# Designing a nanobody against a beta/gamma crystallin domain protein

The target is the beta/gamma crystallin 'Greek key' domain-containing protein from *Solitalea koreensis*, possibly a single domain of it.

Target sequence: MIDNHLPGKYITVYDKCNYSGKQFNLKPGVYGQSQFNSTMYKKVSSIKIPPGFIVKVFTGDDFNGTTAIYTKSVACLDSVFNNNIGSVIIEQVGSRPVGSH

Starting nanobody, numbered sequentially along the chain: DVQLVESGGGLVNPGGSLRLSCAASGRTISDYAMGWFRQAPGKEREFVVAISARGKTDDAVSLEGRFTISRDNAKNTVYLQINSLRPEDTAVYYCASTVFRYYVGYFRPGAVDYWGQGTLVTVSS

Co-folded model of the target and the binder:
Amino acid sequence: MIDNHLPGKYITVYDKCNYSGKQFNLKPGVYGQSQFNSTMYKKVSSIKIPPGFIVKVFTGDDFNGTTAIYTKSVACLDSVFNNNIGSVIIEQVGSRPVGSH
Amino acid sequence: DVQLVESGGGLVNPGGSLRLSCAASGRTISDYAMGWFRQAPGKEREFVVAISARGKTDDAVSLEGRFTISRDNAKNTVYLQINSLRPEDTAVYYCASTVFRYYVGYFRPGAVDYWGQGTLVTVSS
């Protein structure tokens, strides 16, 4: 296998478009309002998403409201989600956990 | 384009067993997390059990292991086996699917992308 696939261990959220401003890394997991970084809650404008990640965002605090699914980086969130993401679910696929088999 | 169609609901006696089916189209169920939810009259829809693409299962602790999920990949069908039925198990049971493949421990209503129409299970009191 020549694919030296080193998928990222996290996605990165930014409070400005084009991957700029304040940033915070999120590992795969479930992020309701209490798990979401307080400086990034309803402040996200762009998202870097490495290959192998599925990111589902919600405008509501605990997986309610309008949703969108991203599998590629988003240079600027549209008006529904820009500065309006209240909760997130992140899965990394295509990578095996450490110690598996 | 994904459709989930539940069947097998009906009236059952307490202590009995029932198997629900969920036939899927538009998606290969072995590649995704699948699950079951239920909604009793006057209550919010609640998680019952889920199975990942790798076969890992997770069930609601309050249901004491009485609910078992399985699948038949050749028929593209997911099953819910309900044992030791109680009157409080009376509910509409919904088949669910997500875009997630491996994540079952957080299989919540907000994570569901596709719902079936539901099938009613009534346990006589």

All structures and outcomes here come from computational prediction, and no affinity has been measured.

## CDR3 beside target Glu91 and Val30

Each design is made from, and compared with, the best one so far, called the template. The first carries Tyr102Lys in CDR3, and predicted binding is essentially unchanged. Binder Tyr102 lies against target Glu91 and Val93, and its backbone hydrogen-bonds to Glu91. Lysine keeps both interactions with Glu91 and trades the Val93 contact for a hydrogen bond to the backbone of target Gln92. The exchange appears to be even, and the starting nanobody remains the template.

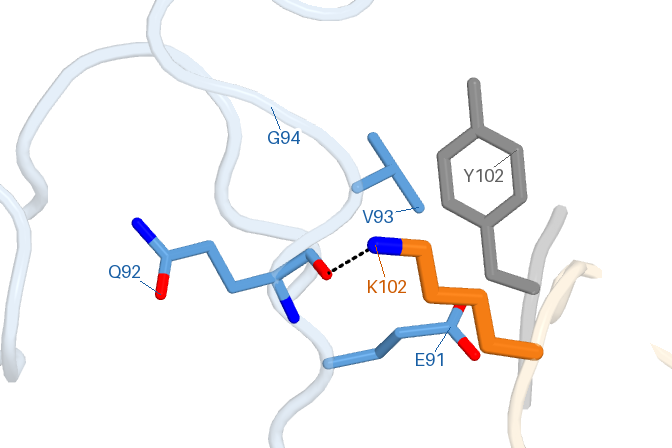
Tyr102Lys beside target Glu91, Gln92 and Val93, with the old side chain in gray, the new one in orange and target residues in blue. Throughout, dashed lines are the polar contacts of just the one model drawn; only those that persist from model to model count as bonds in the text.

With Tyr106Ser, the design ranks about level with the template. The binder's tyrosine has no lasting contact with the target, whereas serine rests against target Ile89. A small polar side chain offers little to a hydrophobic one, which may be why the new contact brings no benefit. The mutation is not kept.

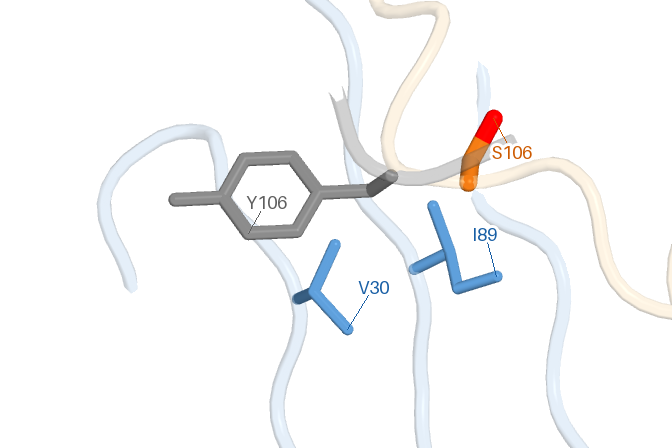
Tyr106Ser with target Val30 and Ile89.

Arg101Thr/Tyr106Phe leaves the modelled interface about as good as before. Binder Thr101 retains arginine's backbone hydrogen bond to target Glu91 and forms another bond to that residue, but gives up the contact with Val93. Binder Phe106 reaches target Val30, and binder Tyr103 now leans on Glu91. These new contacts do not add up to an advantage, so the template stays.

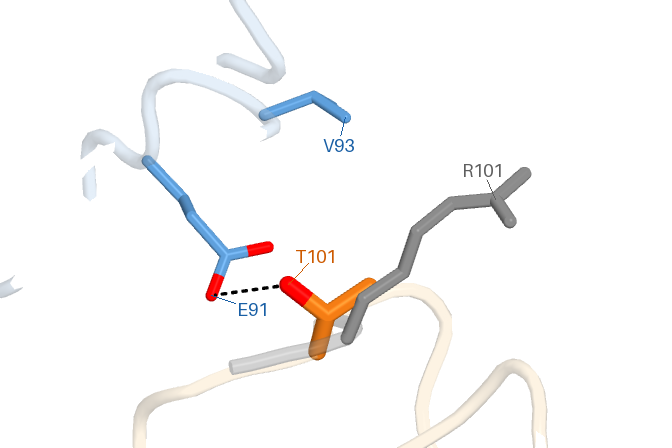
Arg101Thr with target Glu91 and Val93.

## CDR3 positions 105 to 110

Phe107Trp brings a predicted gain. Neither ring makes steady contact with the target, so the contacts do not explain the result. The larger indole might help support the shape of CDR3, but that is conjecture. This design becomes the template.

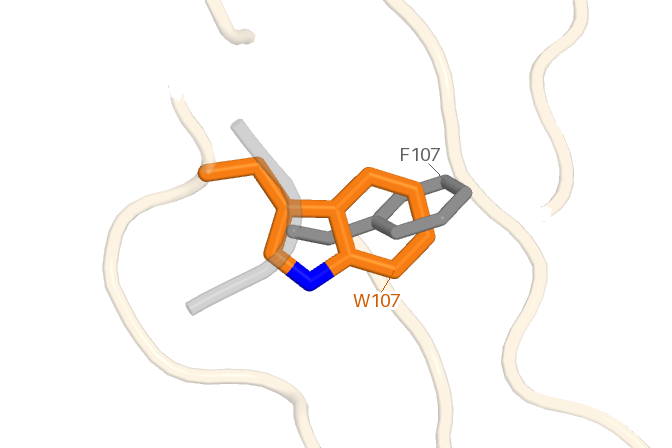
Phe107Trp, with no target residue close enough to be drawn.

Next comes Gly110Ala, and predicted affinity rises. The binder's glycine makes a backbone hydrogen bond to target Lys56. Alanine loses that bond but settles against target Phe58 and Asn64, and neighboring binder Ala111 also comes to rest on Phe58. A methyl group plausibly suits this spot because it covers part of an aromatic surface without needing a polar partner. Alanine also allows fewer backbone conformations than glycine, which could steady the loop. Ala110 joins Trp107 in the template.

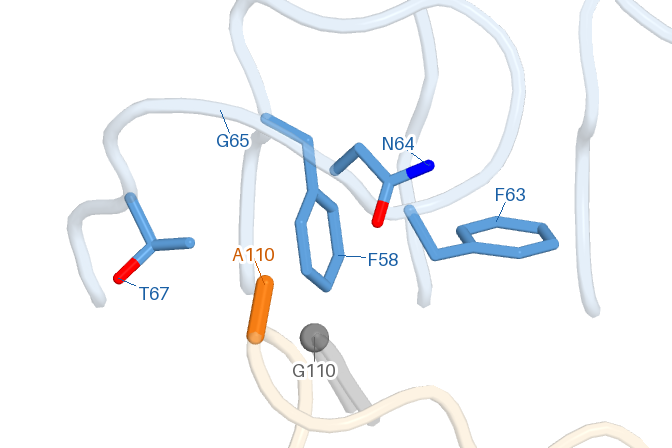
Gly110Ala with target Phe58, Phe63, Asn64 and Gly65.

Gly105Asp makes no appreciable difference to predicted binding. Glycine has no regular partner on the target, and aspartate only grazes target Ser100. The position seems peripheral enough to accept a charge without profiting from it, and the template keeps its glycine.

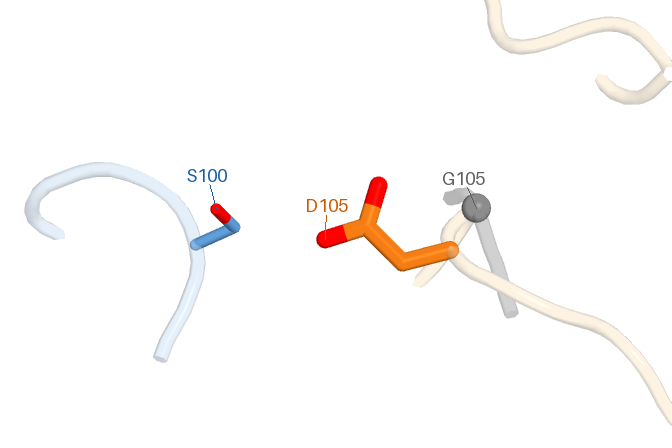
Gly105Asp near target Ser100.

## CDR2 and the surface around target Lys56

For Phe100Asn/Tyr102Glu, predicted affinity falls sharply. In the template, binder Phe100 lies across target Ile54, Lys56, Ile89 and Glu91, while binder Tyr102 touches Glu91 and Pro97 and bonds to Glu91 through its backbone. The mutant cannot be placed on the target with confidence, so there are no new contacts to read. Asparagine removes a broad nonpolar face, and glutamate may bring a negative charge close to target Glu91. Either could be harmful, and this design cannot separate them. Both are discarded.

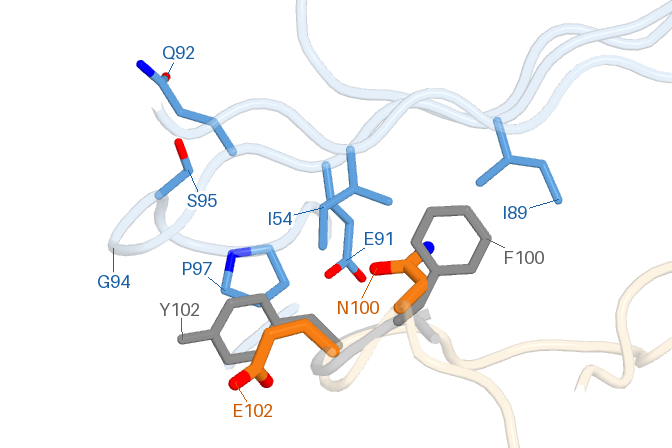
Phe100Asn/Tyr102Glu laid onto the template's pose, with target Ile54, Ile89, Glu91 and Pro97.

The CDR2 mutation Asp58Asn leaves the ranking much as it was. Binder position 58 has no persistent contact with the target as either the acid or the amide, which fits the lack of effect from removing its charge. The template is unchanged.

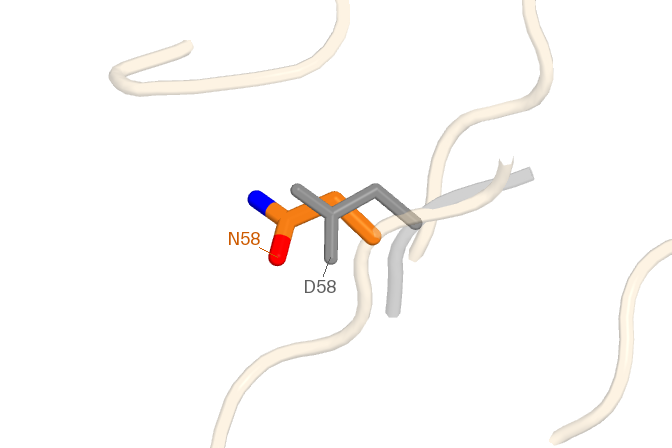
Asp58Asn, with no target residue near enough to appear.

With Ala110Asn, the modelled interface deteriorates. Like alanine, asparagine touches target Phe58 and Asn64, and it adds a hydrogen bond to the backbone of target Gly65. Binder Arg101 also picks up a contact with target Val93. More contacts do not necessarily make a better interface: an amide must shed water to sit beside an aromatic ring, and the new bond may not repay that cost. Alanine ranks above both glycine and asparagine here, and it stays.

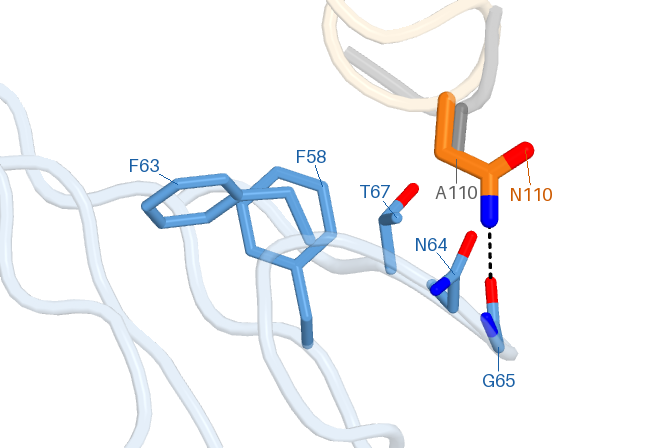
Ala110Asn with target Phe58, Asn64 and Gly65.

Asp113Met produces a large predicted loss. Binder Asp113 forms a salt bridge with target Lys56, which an uncharged methionine cannot do. The nanobody adopts a different pose, in which Met113 lies against target Ile54, Lys56, Ile89 and Glu91 and makes a backbone hydrogen bond to Lys56. This is the patch that binder Phe100 covers in the template, so the new contacts belong to another, less favored arrangement. The salt bridge probably helps set the original orientation, and aspartate is retained.

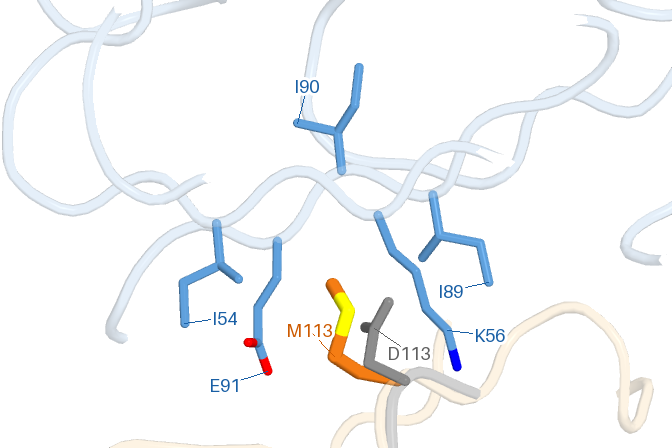
Asp113Met with the old binder laid onto the new pose, showing target Ile54, Lys56, Ile89 and Glu91.

The design with Phe100Leu/Tyr102Ser/Ala110Pro ranks far lower than the template. Binder Leu100 still touches target Ile89 and Glu91 but no longer reaches Ile54 or Lys56. Ser102 keeps the backbone hydrogen bond to Glu91 while losing tyrosine's contacts with Glu91 and Pro97. Pro110 meets target Phe58 and Asn64, as alanine does. Reduced coverage at binder positions 100 and 102 is a reasonable explanation, although proline may also strain the loop, and no single mutation can be blamed. None is carried forward.

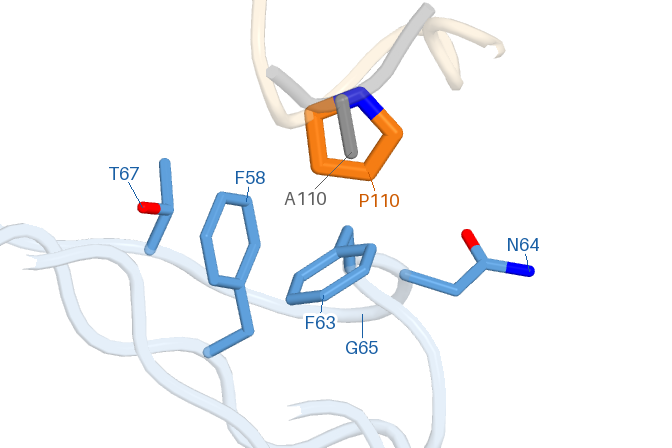
Ala110Pro with target Phe58, Phe63, Asn64 and Gly65.

Predicted binding is greatly reduced by Asp113Lys. The salt bridge to target Lys56 is no longer possible, and no reliable binding arrangement emerges. In the template's pose, the new lysine would face another positive charge. Since neutral methionine also fares badly, the simplest inference is that the aspartate's pairing is valuable in itself, with repulsion a possible further cost. The template keeps Asp113.

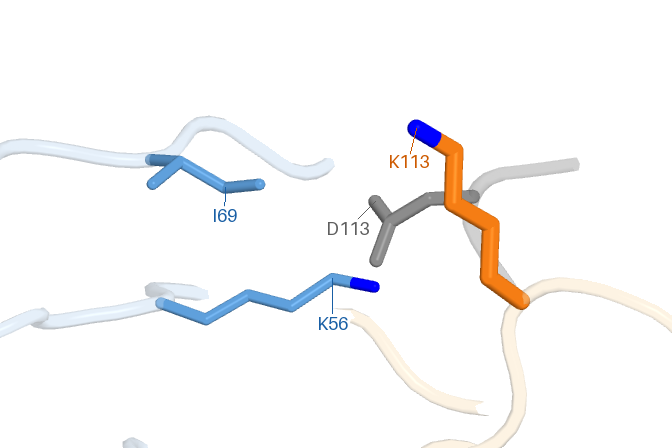
Asp113Lys with target Lys56 and Ile69.

Phe100Gln leads to a steep fall in predicted affinity. The template's ring spans target Ile54, Lys56, Ile89 and Glu91, whereas the glutamine design has no well-defined placement. Because this mutation stands alone, it shows directly that the modelled interface depends on binder position 100. A flat nonpolar ring can cover the isoleucines and the hydrocarbon stems of lysine and glutamate, a job for which a flexible polar amide seems poorly suited. Phe100 remains.

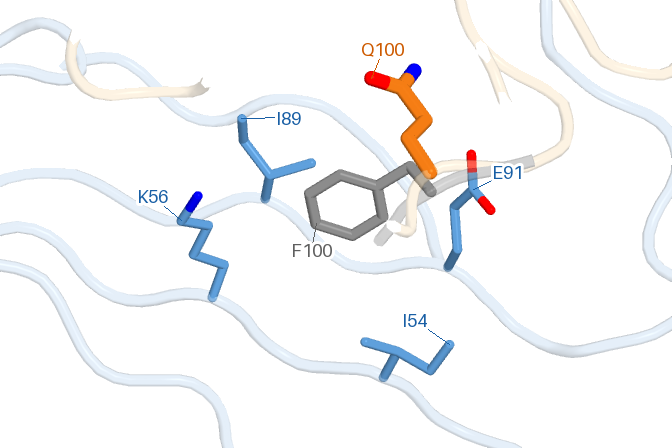
Phe100Gln laid onto the template's pose, with target Ile54, Lys56, Ile89 and Glu91.

## CDR1 and the two sides of CDR3

With Ile29Val/Tyr103Thr, the modelled interface improves. Binder position 29, in CDR1, does not engage the target before or after. Binder Tyr103 rests on target Val30 and Ile89 and makes a backbone hydrogen bond to Glu91. Threonine keeps that bond and the Val30 contact, lets go of Ile89, and forms a further hydrogen bond to Glu91, presumably through its hydroxyl.

Meanwhile, binder Tyr106 comes to lie against target Val30, Phe63 and Ile89, although binder Ala110 loses touch with Phe58. The smaller residue at 103 may make room for Tyr106 on this hydrophobic surface. A contribution from Val29 cannot be excluded, and both mutations enter the template.

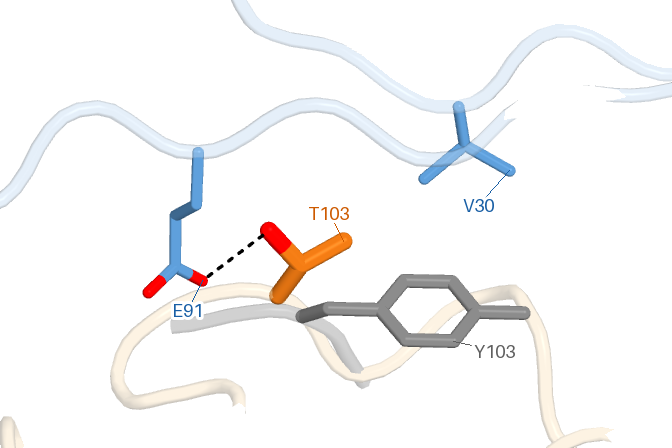
Tyr103Thr with the old binder laid onto the new pose, showing target Val30 and Glu91.

Phe100Ile/Arg101Lys/Tyr102His gives a large predicted loss. In the template, binder Phe100 covers its usual patch, Arg101 touches target Val93, and Tyr102 touches Glu91. The latter two also bond to Glu91 through their backbones. The mutant's position on the target is too uncertain to assign contacts. Losing the Phe100 ring is a likely cause, given the result with glutamine, but the accompanying mutations prevent a verdict on isoleucine alone. The template stands.

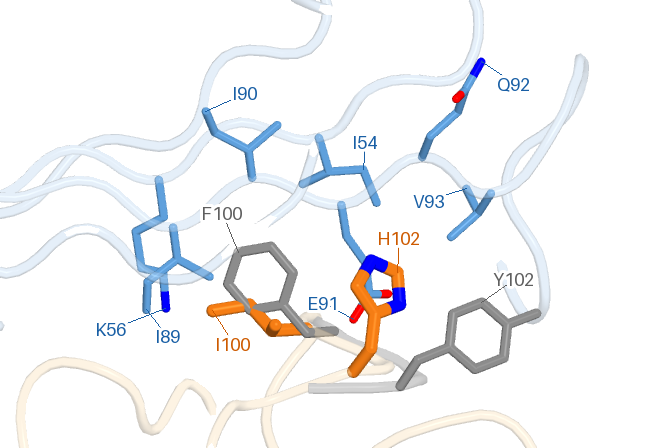
Phe100Ile and Tyr102His laid onto the template's pose, with target Ile54, Lys56, Ile89, Glu91 and Val93.

The design carrying Tyr32Trp/Arg108Lys/Pro109Val ranks higher. Binder positions 32 and 109 make no sustained contact with the target in either form. Lys108 preserves arginine's contact with target Phe63 and adds a hydrogen bond to the backbone of target Asp62. Binder Ala110 regains Phe58, while binder Thr103 leaves Val30. Lysine's hydrocarbon stem and terminal amine suit an aromatic ring beside a backbone carbonyl, but the other mutations could act by reshaping the loops. The credit belongs to the set, which becomes the template.

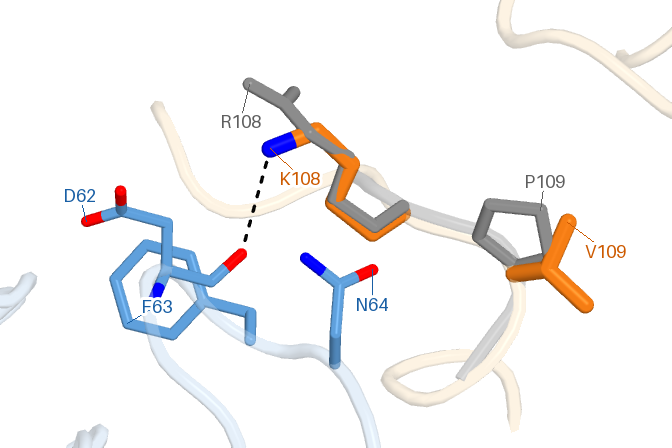
Arg108Lys and Pro109Val with target Asp62, Phe63 and Asn64.

## The whole interface

The best design overall combines Ile29Val/Tyr32Trp/Tyr103Thr/Phe107Trp/Arg108Lys/Pro109Val/Gly110Ala. It ranks far higher than the starting nanobody, and its interface is predicted with confidence.

Final sequence: DVQLVESGGGLVNPGGSLRLSCAASGRTVSDWAMGWFRQAPGKEREFVVAISARGKTDDAVSLEGRFTISRDNAKNTVYLQINSLRPEDTAVYYCASTVFRYTVGYWKVAAVDYWGQGTLVTVSS

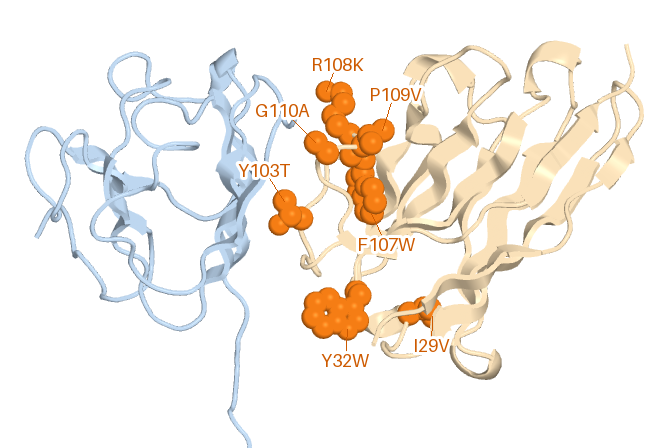
The final complex, with the target in pale blue, the binder in pale orange and side chains that differ from the start as orange spheres.

## What this target wants from a binder

The predictions favor an interface carried by CDR3. Binder position 100 is best served by phenylalanine, spread over target Ile54, Ile89 and the stems of Lys56 and Glu91. Position 113 calls for a negative charge, here aspartate, to pair with target Lys56. The backbone of binder residues 101 to 103 hydrogen-bonds to target Glu91, with some latitude in the side chains, and Thr103 adds a polar contact of its own.

Around this core, the favored design places Val99 against target Ile69 and Tyr106 over target Val30, Phe63 and Ile89. Lys108 meets target Phe63 and the Asp62 backbone. Small nonpolar side chains suit binder positions 110 and 111 beside target Phe58, with the Ala111 backbone also bonding to Lys56. Tryptophan is favored at binder position 107 despite making no steady contact.

The predictions argue against giving up the ring at 100, replacing the acid at 113 with a neutral or positive side chain, or putting a larger polar residue such as asparagine at 110, even when it offers an extra hydrogen bond.